The target was the large ribosomal RNA subunit accumulation protein YceD from unclassified Candidatus Kentron.

Target sequence: MLRELPKLVYPLRLARSERVLRGRIALARMDRLQPLLATDVGCVEVNLDFGSDDQGYLSIQGKMRTELRLICQRCLGAMPFRVESDIRLNMISSDSQTAKHLKKQISPGFEPLVVMDEGTAMTLSDIVEDELILTLPAVPRHPDDACGIVGRSRIAESTYYDDRNKPFSVLESLMGRQENGVLGKK

Starting minibinder sequence: MDEFWMLYFNGYDSAEELIKERHGRPPTREERRLINRIIDRHIERYYEEPRRDPDEALREIREELERELR

Folding the sequences together gives this model.
């Protein structure tokens, strides 16, 4: 079932019940990705097993799949970027984060997820967004000479070189998606 | 807590209590799978209905858990 997943999750409770969450998360919910995206249309499909790993540590294990349209940092045009990746997280207490024991509670190939307690919700999209960001290139760019029609159009943008060093020009590229809507104050 | 989690956690807690009362232990792995399958089915149905009553959905979840968990 590929329905929209809940915005909030309770990882410790879900680990106790060994819950599987399978569904999708809208890209529009992933605020840190927005500046990198040519469009926020779409979703990330996830299959997340909450429970314990082979070492007995609390975990989230699963997969995420999406096709992003990233902004090429060479030509500022859209580039497709396919993600098919594993999620391997160990849940660690915020109390143990002050202790030198953090590394002792993480299985090989797993990353830490700091959780507070059973009653404290976490935003699911933030968790998945952290994992997505780890898959992205530091500087997204088309392969060599694949900046086709968009590469040619950068001459047509009259302020391209003048605006390249201005924050507003970068914002114009990114906000092609945002300016299509009515002003939404957040 | 939204309705999804209200149904899920109240349903799951009911199943845990039932198993503890009957067997004096937490659910087994097979029992957890069955519990989650039952609750999922009811939640899916709940969100597809034009008129949604969460109390009715939870009652139906508990009834099926009572029948299927020995």
């Amino acid at each position: 079932m590929l329905r929209e997943l809940p915005k909030l999750v309770y990882p410790l409770r879900l680990a106790r019940s060994e819950r599987v969450l399978r569904g999708r998360i809208a890209l529009a919910r992933m605020d840190r990705l927005q500046p990198l995206l040519a469009t926020d249309v779409g979703c990330v499909e996830v299959n997340l097993d909450f429970g314990s790993d082979d070492q007995g540590y609390l975990s989230i294990q699963g997969k995420m799949r999406t096709e992003l349209r990233l902004i090429c940092q060479r030509c500022l045009g859209a580039m497709p970027f396919r993600v098919e990746s594993d999620i391997r997280l160990n849940m660690i207490s915020s109390d143990s984060q002050t202790a030198k024991h953090l590394k002792k509670q993480i299985s090989p190939g797993f990353e830490p997820l700091v959780v507070m307690d059973e009653g404290t919700a976490m935003t699911l999209s933030d968790i998945v967004e952290d994992e997505l960001i780890l898959t992205l290139p530091a500087v997204p760019r088309h392969p060599d000479d694949a900046c086709g029609i968009v590469g040619r159009s950068r001459i047509a943008e009259s302020t391209y070189y003048d605006d390249r060093n201005k924050p507003f020009s970068v914002l114009e590229s990114l906000m092609g998606r945002q300016e299509n809507g009515v002003l939404g104050k957040k | 807590m939204d309705e999804f989690w209200m149904l899920y956690f109240n349903g799951y807690d009911s199943a845990e209590e039932l198993i503890k009362e009957r067997h004096g232990r937490p659910p087994t792995r097979e029992e957890r799978r069955l519990i989650n399958r039952i609750i999922d089915r009811h939640i899916e149905r709940y969100y597809e209905e034009p008129r949604r009553d969460p109390d009715e959905a939870l009652r139906e979840i508990r009834e099926e858990l009572e029948r299927e968990l020995r």

All structures and effects described here were obtained by computation, and none was measured in the laboratory.

## Mutant 1: E44V

The E44V swap in binder helix 2 was computed to be unfavorable. E44 had rested against target M1, whereas valine made no lasting contact with the target. The shorter, branched side chain probably could not reach the target's N-terminus, and valine is also less suited to a helix. The starting design remained the parent sequence.

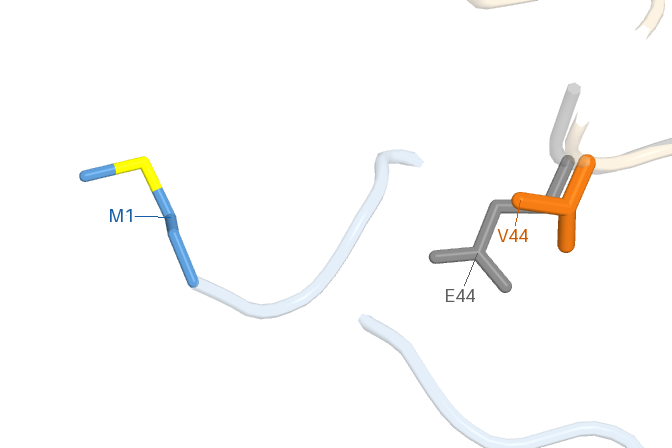
The E44V swap beside target M1, with the old side chain in gray, the new one in orange and the target residue in blue. The close-ups each come from a single predicted structure, whose polar contacts are dashed; only those that persist from model to model count as bonds in the text.

## Mutant 2: D40W

D40W, also in helix 2, ranked far lower than the parent sequence and was discarded. D40 had formed a salt bridge with target R19. The mutant could not be placed reliably on the target, so its contacts were uncertain. Replacing a small counterion to arginine with a bulky, neutral ring plausibly spoiled both charge pairing and fit.

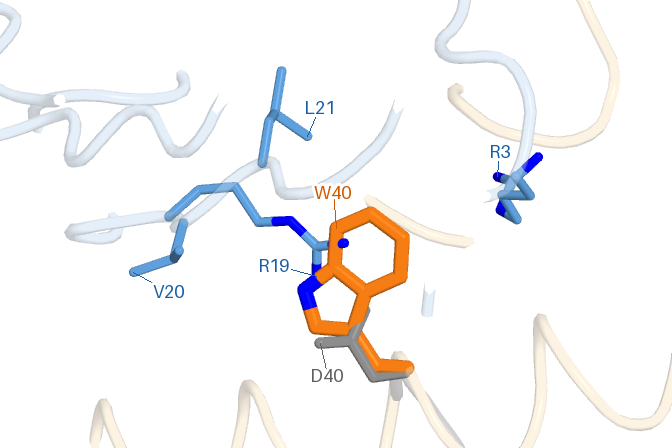
The D40W mutant laid onto the earlier design's pose, with target R3, R19, V20 and L21.

## Mutant 3: E48D

Shortening an acidic side chain in helix 2 through E48D was predicted to be helpful. Neither glutamate nor aspartate engaged the target consistently in these models, so the contacts did not explain the gain. The E48D mutant became the parent sequence.

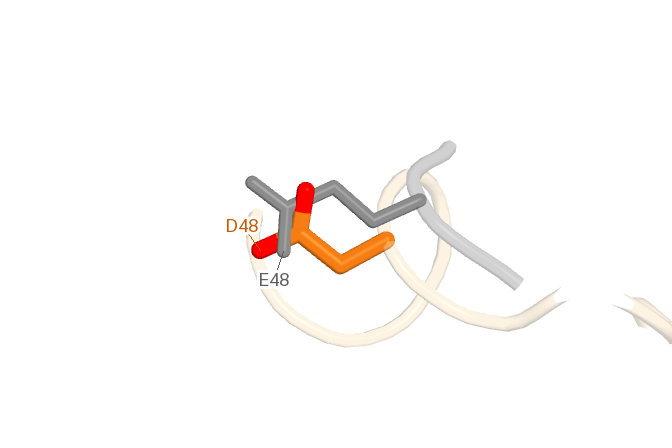
The E48D swap, with no target residue near enough to be drawn.

## Mutant 4: M1R

M1R, in the loop at the binder's N-terminus, underperformed severely in silico. The swap replaced a hydrophobic side chain with a positively charged one, but neither had a stable partner on the target, leaving the size of the loss unexplained. Methionine was retained.

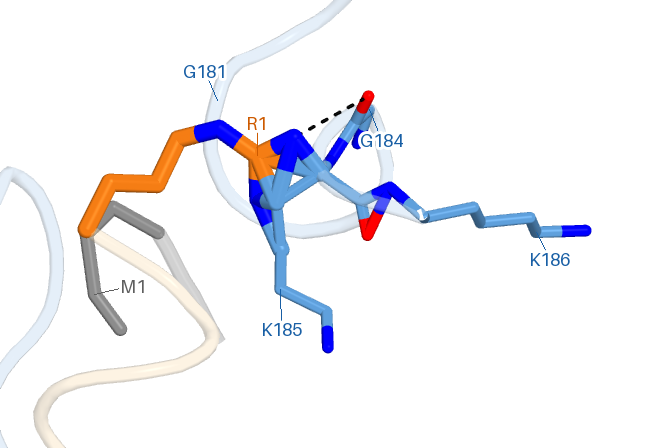
The M1R swap with the old binder laid onto the new pose, showing target G181, G184, K185 and K186.

## Mutant 5: F9L

In helix 1, F9L was predicted to be very harmful and was not kept. F9 had lain against target Y10, R13 and L14, while leucine reached Y10 and R13 but not L14. Elsewhere, binder W5 gained packing against target L8, and binder R32 lost its packing against target E18. Hydrophobic character alone seemed insufficient, perhaps because a broad phenyl ring was needed to span this patch.

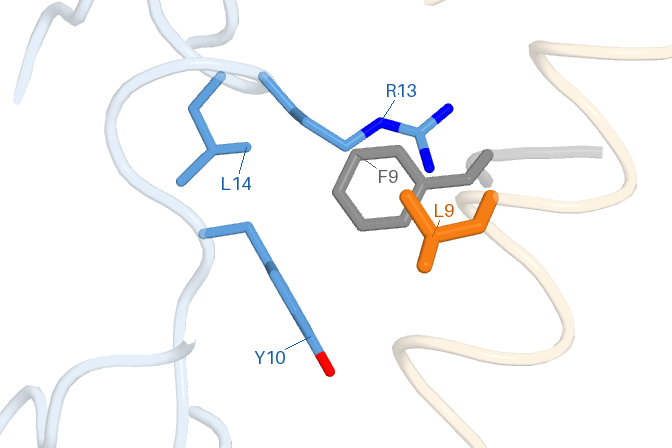
The F9L swap with target Y10, R13 and L14.

## Mutant 6: R29P

The helix 2 swap R29P ranked far below the parent sequence. In the parent model, R29 leaned on target E18 and formed a salt bridge with it, whereas proline held no persistent contact. Loss of the charge pair was a likely cause, although proline's restriction of the backbone could also have contributed. Arginine stayed in place.

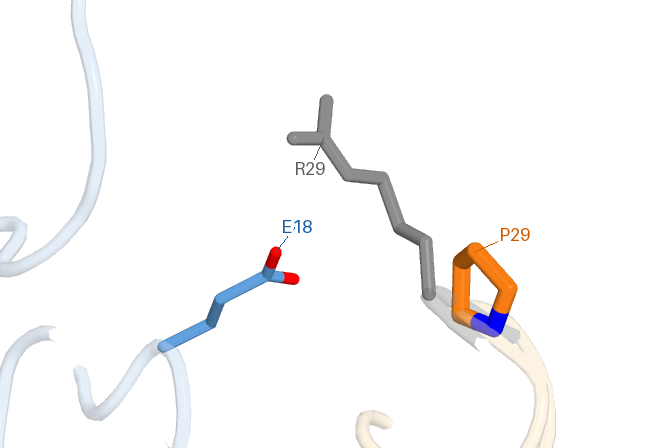
The R29P swap next to target E18.

## Mutant 7: Y12I

Y12I, in helix 1, was computed to be strongly unfavorable and was dropped. Both tyrosine and isoleucine touched target S17, although the mutant lost the salt bridge between binder R32 and target E18. These changes did not clearly account for so large an effect. A β-branched side chain may have covered S17 less well than a flat ring, or altered how the binder's helices sat together.

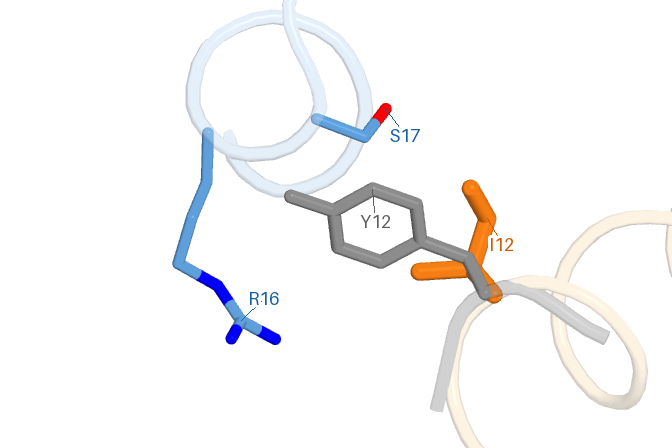
The Y12I swap with target R16 and S17.

## Mutant 8: F4Y

The F4Y mutant, altered in helix 1, outperformed the parent sequence in silico. F4 had only grazed target P6 and R19, but tyrosine settled against P6 and hydrogen-bonded to R19. The added hydroxyl apparently gave the ring a polar anchor while preserving its shape. A salt bridge also appeared between binder D48 and target R3. The swap was carried forward, making F4Y/E48D the parent sequence.

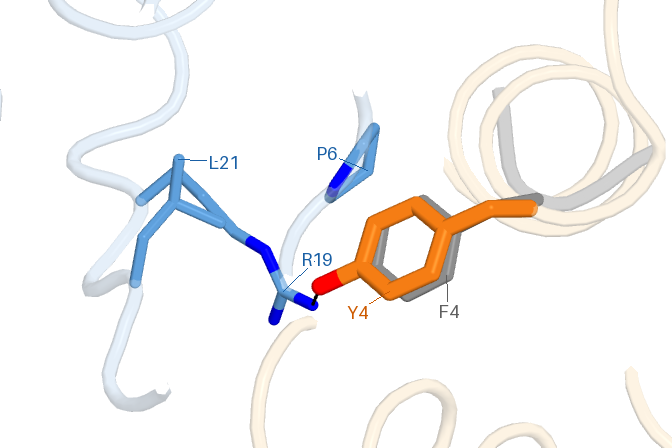
The F4Y swap among target P6, R19 and L21.

## Mutant 9: Y47D

Y47D, in helix 2, ranked lower and was not adopted. Y47 had packed against target R3, and aspartate replaced this contact with a salt bridge to the same residue. An aromatic surface may have been worth more here than another negative charge, since the neighboring binder D48 already paired with R3 in the parent sequence.

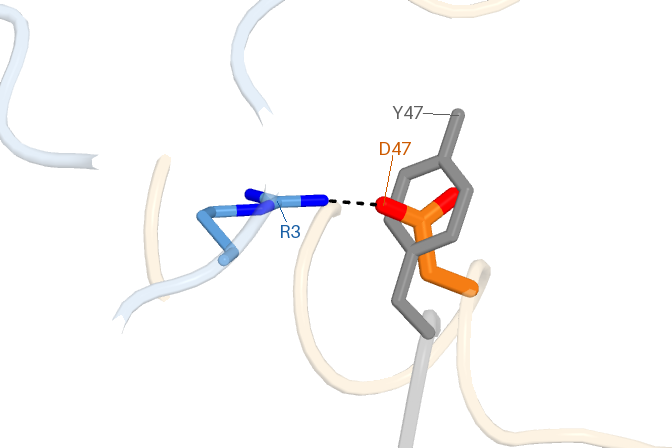
The Y47D swap beside target R3.

## Mutant 10: F9L

Repeated on the F4Y/E48D background, F9L was computed to be highly unfavorable. Leucine again kept the contacts with target Y10 and R13 and gave up the one with L14. Binder W5 gained packing against target L8 but this time lost it against target L21. The similar outcome on both backgrounds suggested that the phenyl ring's reach to L14 mattered, and F9 was retained.

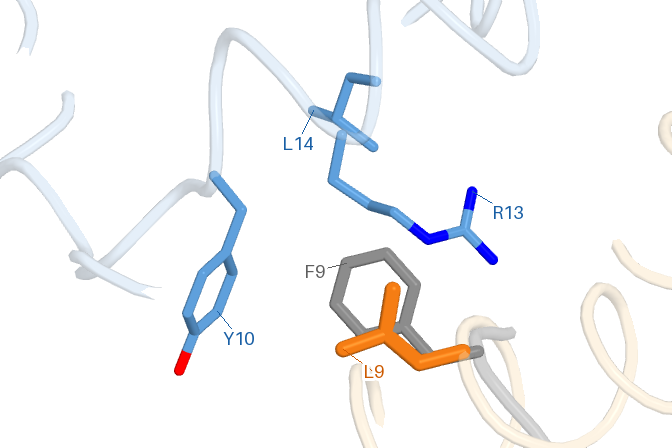
The F9L swap shown against target Y10, R13 and L14.

## Mutant 11: R32I

R32I, in helix 2, was predicted to be harmless, ranking about level with the parent sequence. R32 had contacted target S17 and E18 and formed a salt bridge with the latter, while isoleucine kept only the packing against E18. New packing of binder Y8 against target S17, and of binder D40 against target R19, may have compensated. The salt bridge at this position thus appeared dispensable, but the swap brought no gain and was not carried forward.

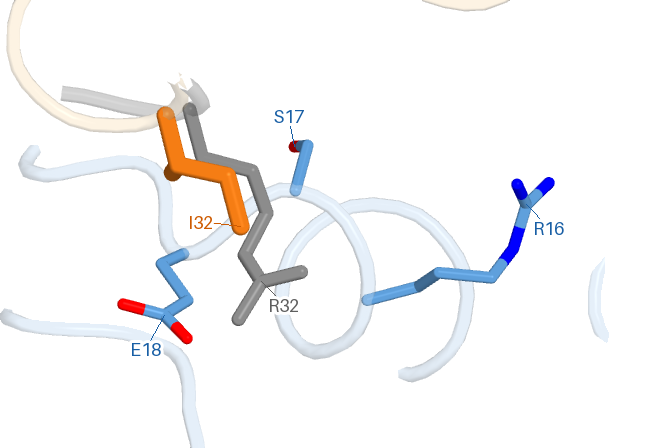
The R32I swap with target R16, S17 and E18.

## Mutant 12: Y4S

The Y4S mutant underperformed by a wide margin in silico. Serine made no sustained contact with the target, forfeiting both the packing against target P6 and the hydrogen bond to target R19. A new contact between binder M1 and target Y10 did not make up for this. The hydroxyl seemed useful only on a side chain long enough to deliver it to R19, and tyrosine was kept.

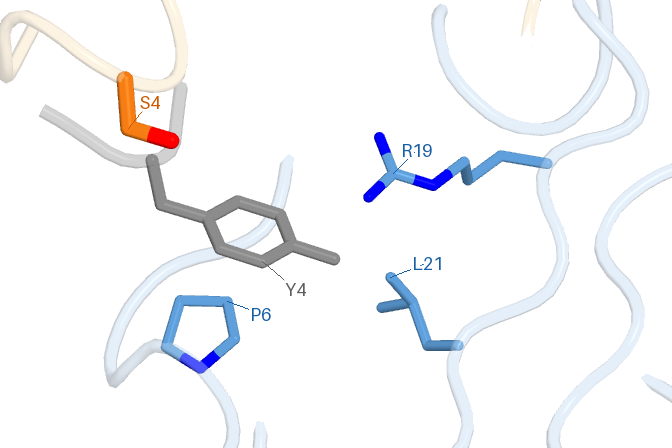
The Y4S swap with target P6, R19 and L21.

## Mutant 13: R32K

The charge-preserving swap R32K was computed to be favorable. Like arginine, lysine lay against target E18 and formed a salt bridge with it, but it exchanged the contact with target S17 for a hydrogen bond to the backbone of target R16. Its compact ammonium group may have fitted between that backbone and the E18 carboxylate better than the wider guanidinium group. The parent sequence became F4Y/R32K/E48D.

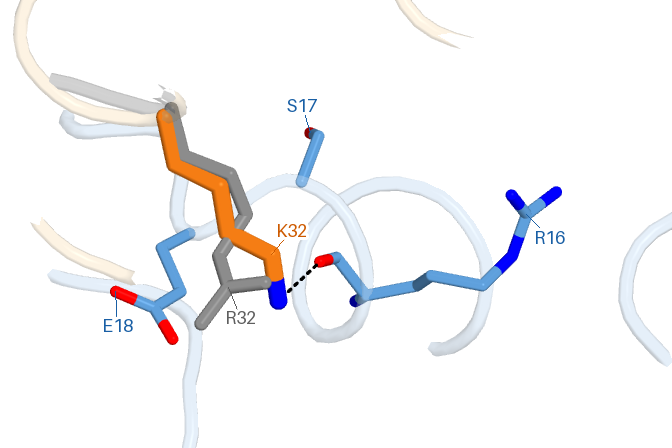
The R32K swap near target R16, S17 and E18.

## Mutant 14: K32T

K32T ranked lower than the parent sequence and was set aside. Threonine still touched target E18 but lost both the salt bridge and the hydrogen bond to the target R16 backbone, presumably because it was short and uncharged. As isoleucine had matched arginine without a salt bridge, lysine's advantage probably lay in the backbone hydrogen bond, alone or combined with the charge pair.

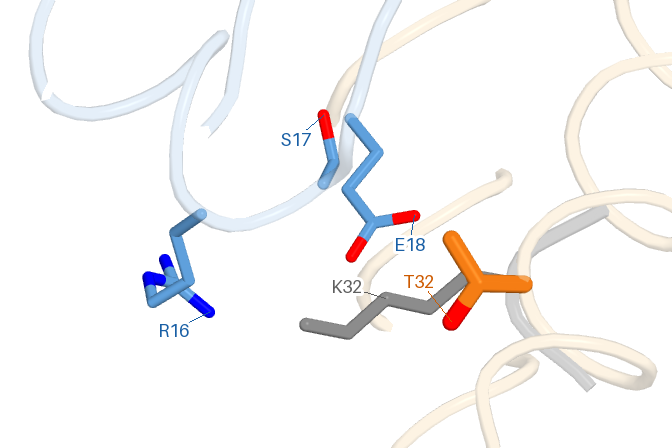
The K32T swap with target R16, S17 and E18.

## Mutant 15: Y4W

Enlarging the aromatic ring through Y4W was predicted to be harmful. In the parent model, Y4 sat against target P6 and L21 and hydrogen-bonded to target R19, whereas tryptophan merely rested on R19. Binder W5 gained packing against target L8, and binder Y47 lost its contact with target R3. The indole apparently could not reproduce tyrosine's fit or replace its hydroxyl, and the swap was rejected.

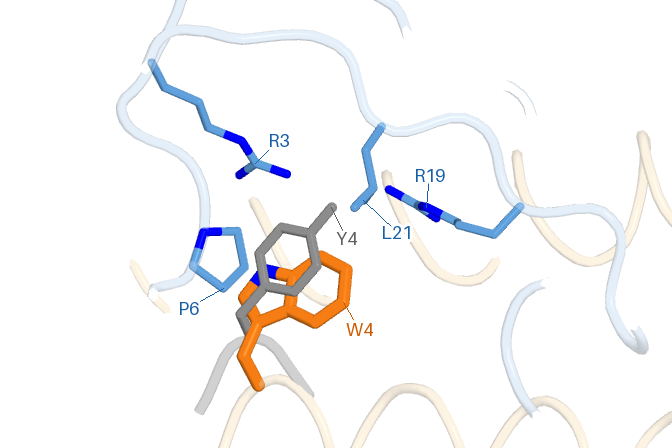
The Y4W swap with target R3, P6, R19 and L21.

## Final design and target preferences

The best design was F4Y/R32K/E48D, which ranked far higher than the starting design and had a confidently predicted interface.

Final sequence: MDEYWMLYFNGYDSAEELIKERHGRPPTREEKRLINRIIDRHIERYYDEPRRDPDEALREIREELERELR

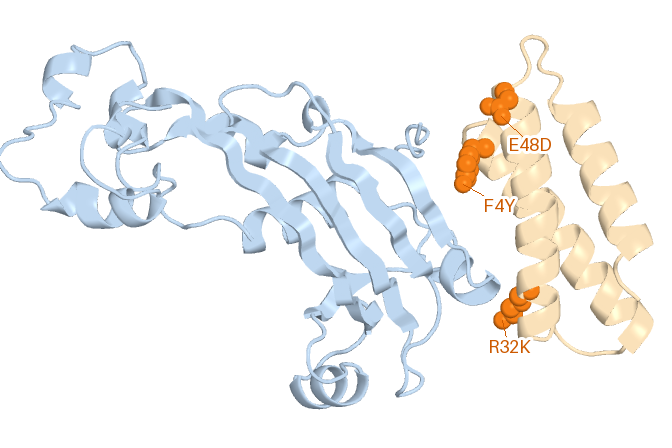
The whole final complex, with the target in pale blue, the binder in pale orange and the side chains changed by F4Y/R32K/E48D as orange spheres.

The predictions favored an aromatic face on binder helix 1. Position 4 did best with tyrosine, whose ring met target P6 and L21 while its hydroxyl reached R19. Position 9 favored phenylalanine over leucine across target Y10, R13 and L14, and position 12 favored tyrosine over isoleucine at target S17. Binder W5 lay among target P6, V9, Y10, L14 and L21 and hydrogen-bonded to the L8 backbone, while binder Y8 covered target L14, S17 and R19 and hydrogen-bonded to S17. Neither W5 nor Y8 was varied, so their importance was inferred from modelled contacts alone.

Around this face, the predictions favored charges complementary to the target. Binder R29 and K32 paired with target E18, with the lysine also reaching the R16 backbone, and binder D40 and D48 paired with target R19 and R3, respectively. Binder Y47 added an aromatic contact with R3. Binder D13, E16 and N36, all untested, supplied salt bridges to target R13 and R16 and a hydrogen bond to the S17 backbone, in that order.

The predictions disfavored smaller, nonaromatic replacements at binder positions 4, 9, 12 and 47, even when the replacement gained a salt bridge. They also argued against tryptophan at 4 or 40, proline at 29, threonine in place of lysine at 32, valine at 44 and arginine at 1. Overall, they favored conservative swaps that kept a ring or a charge and adjusted its reach or hydrogen bonding.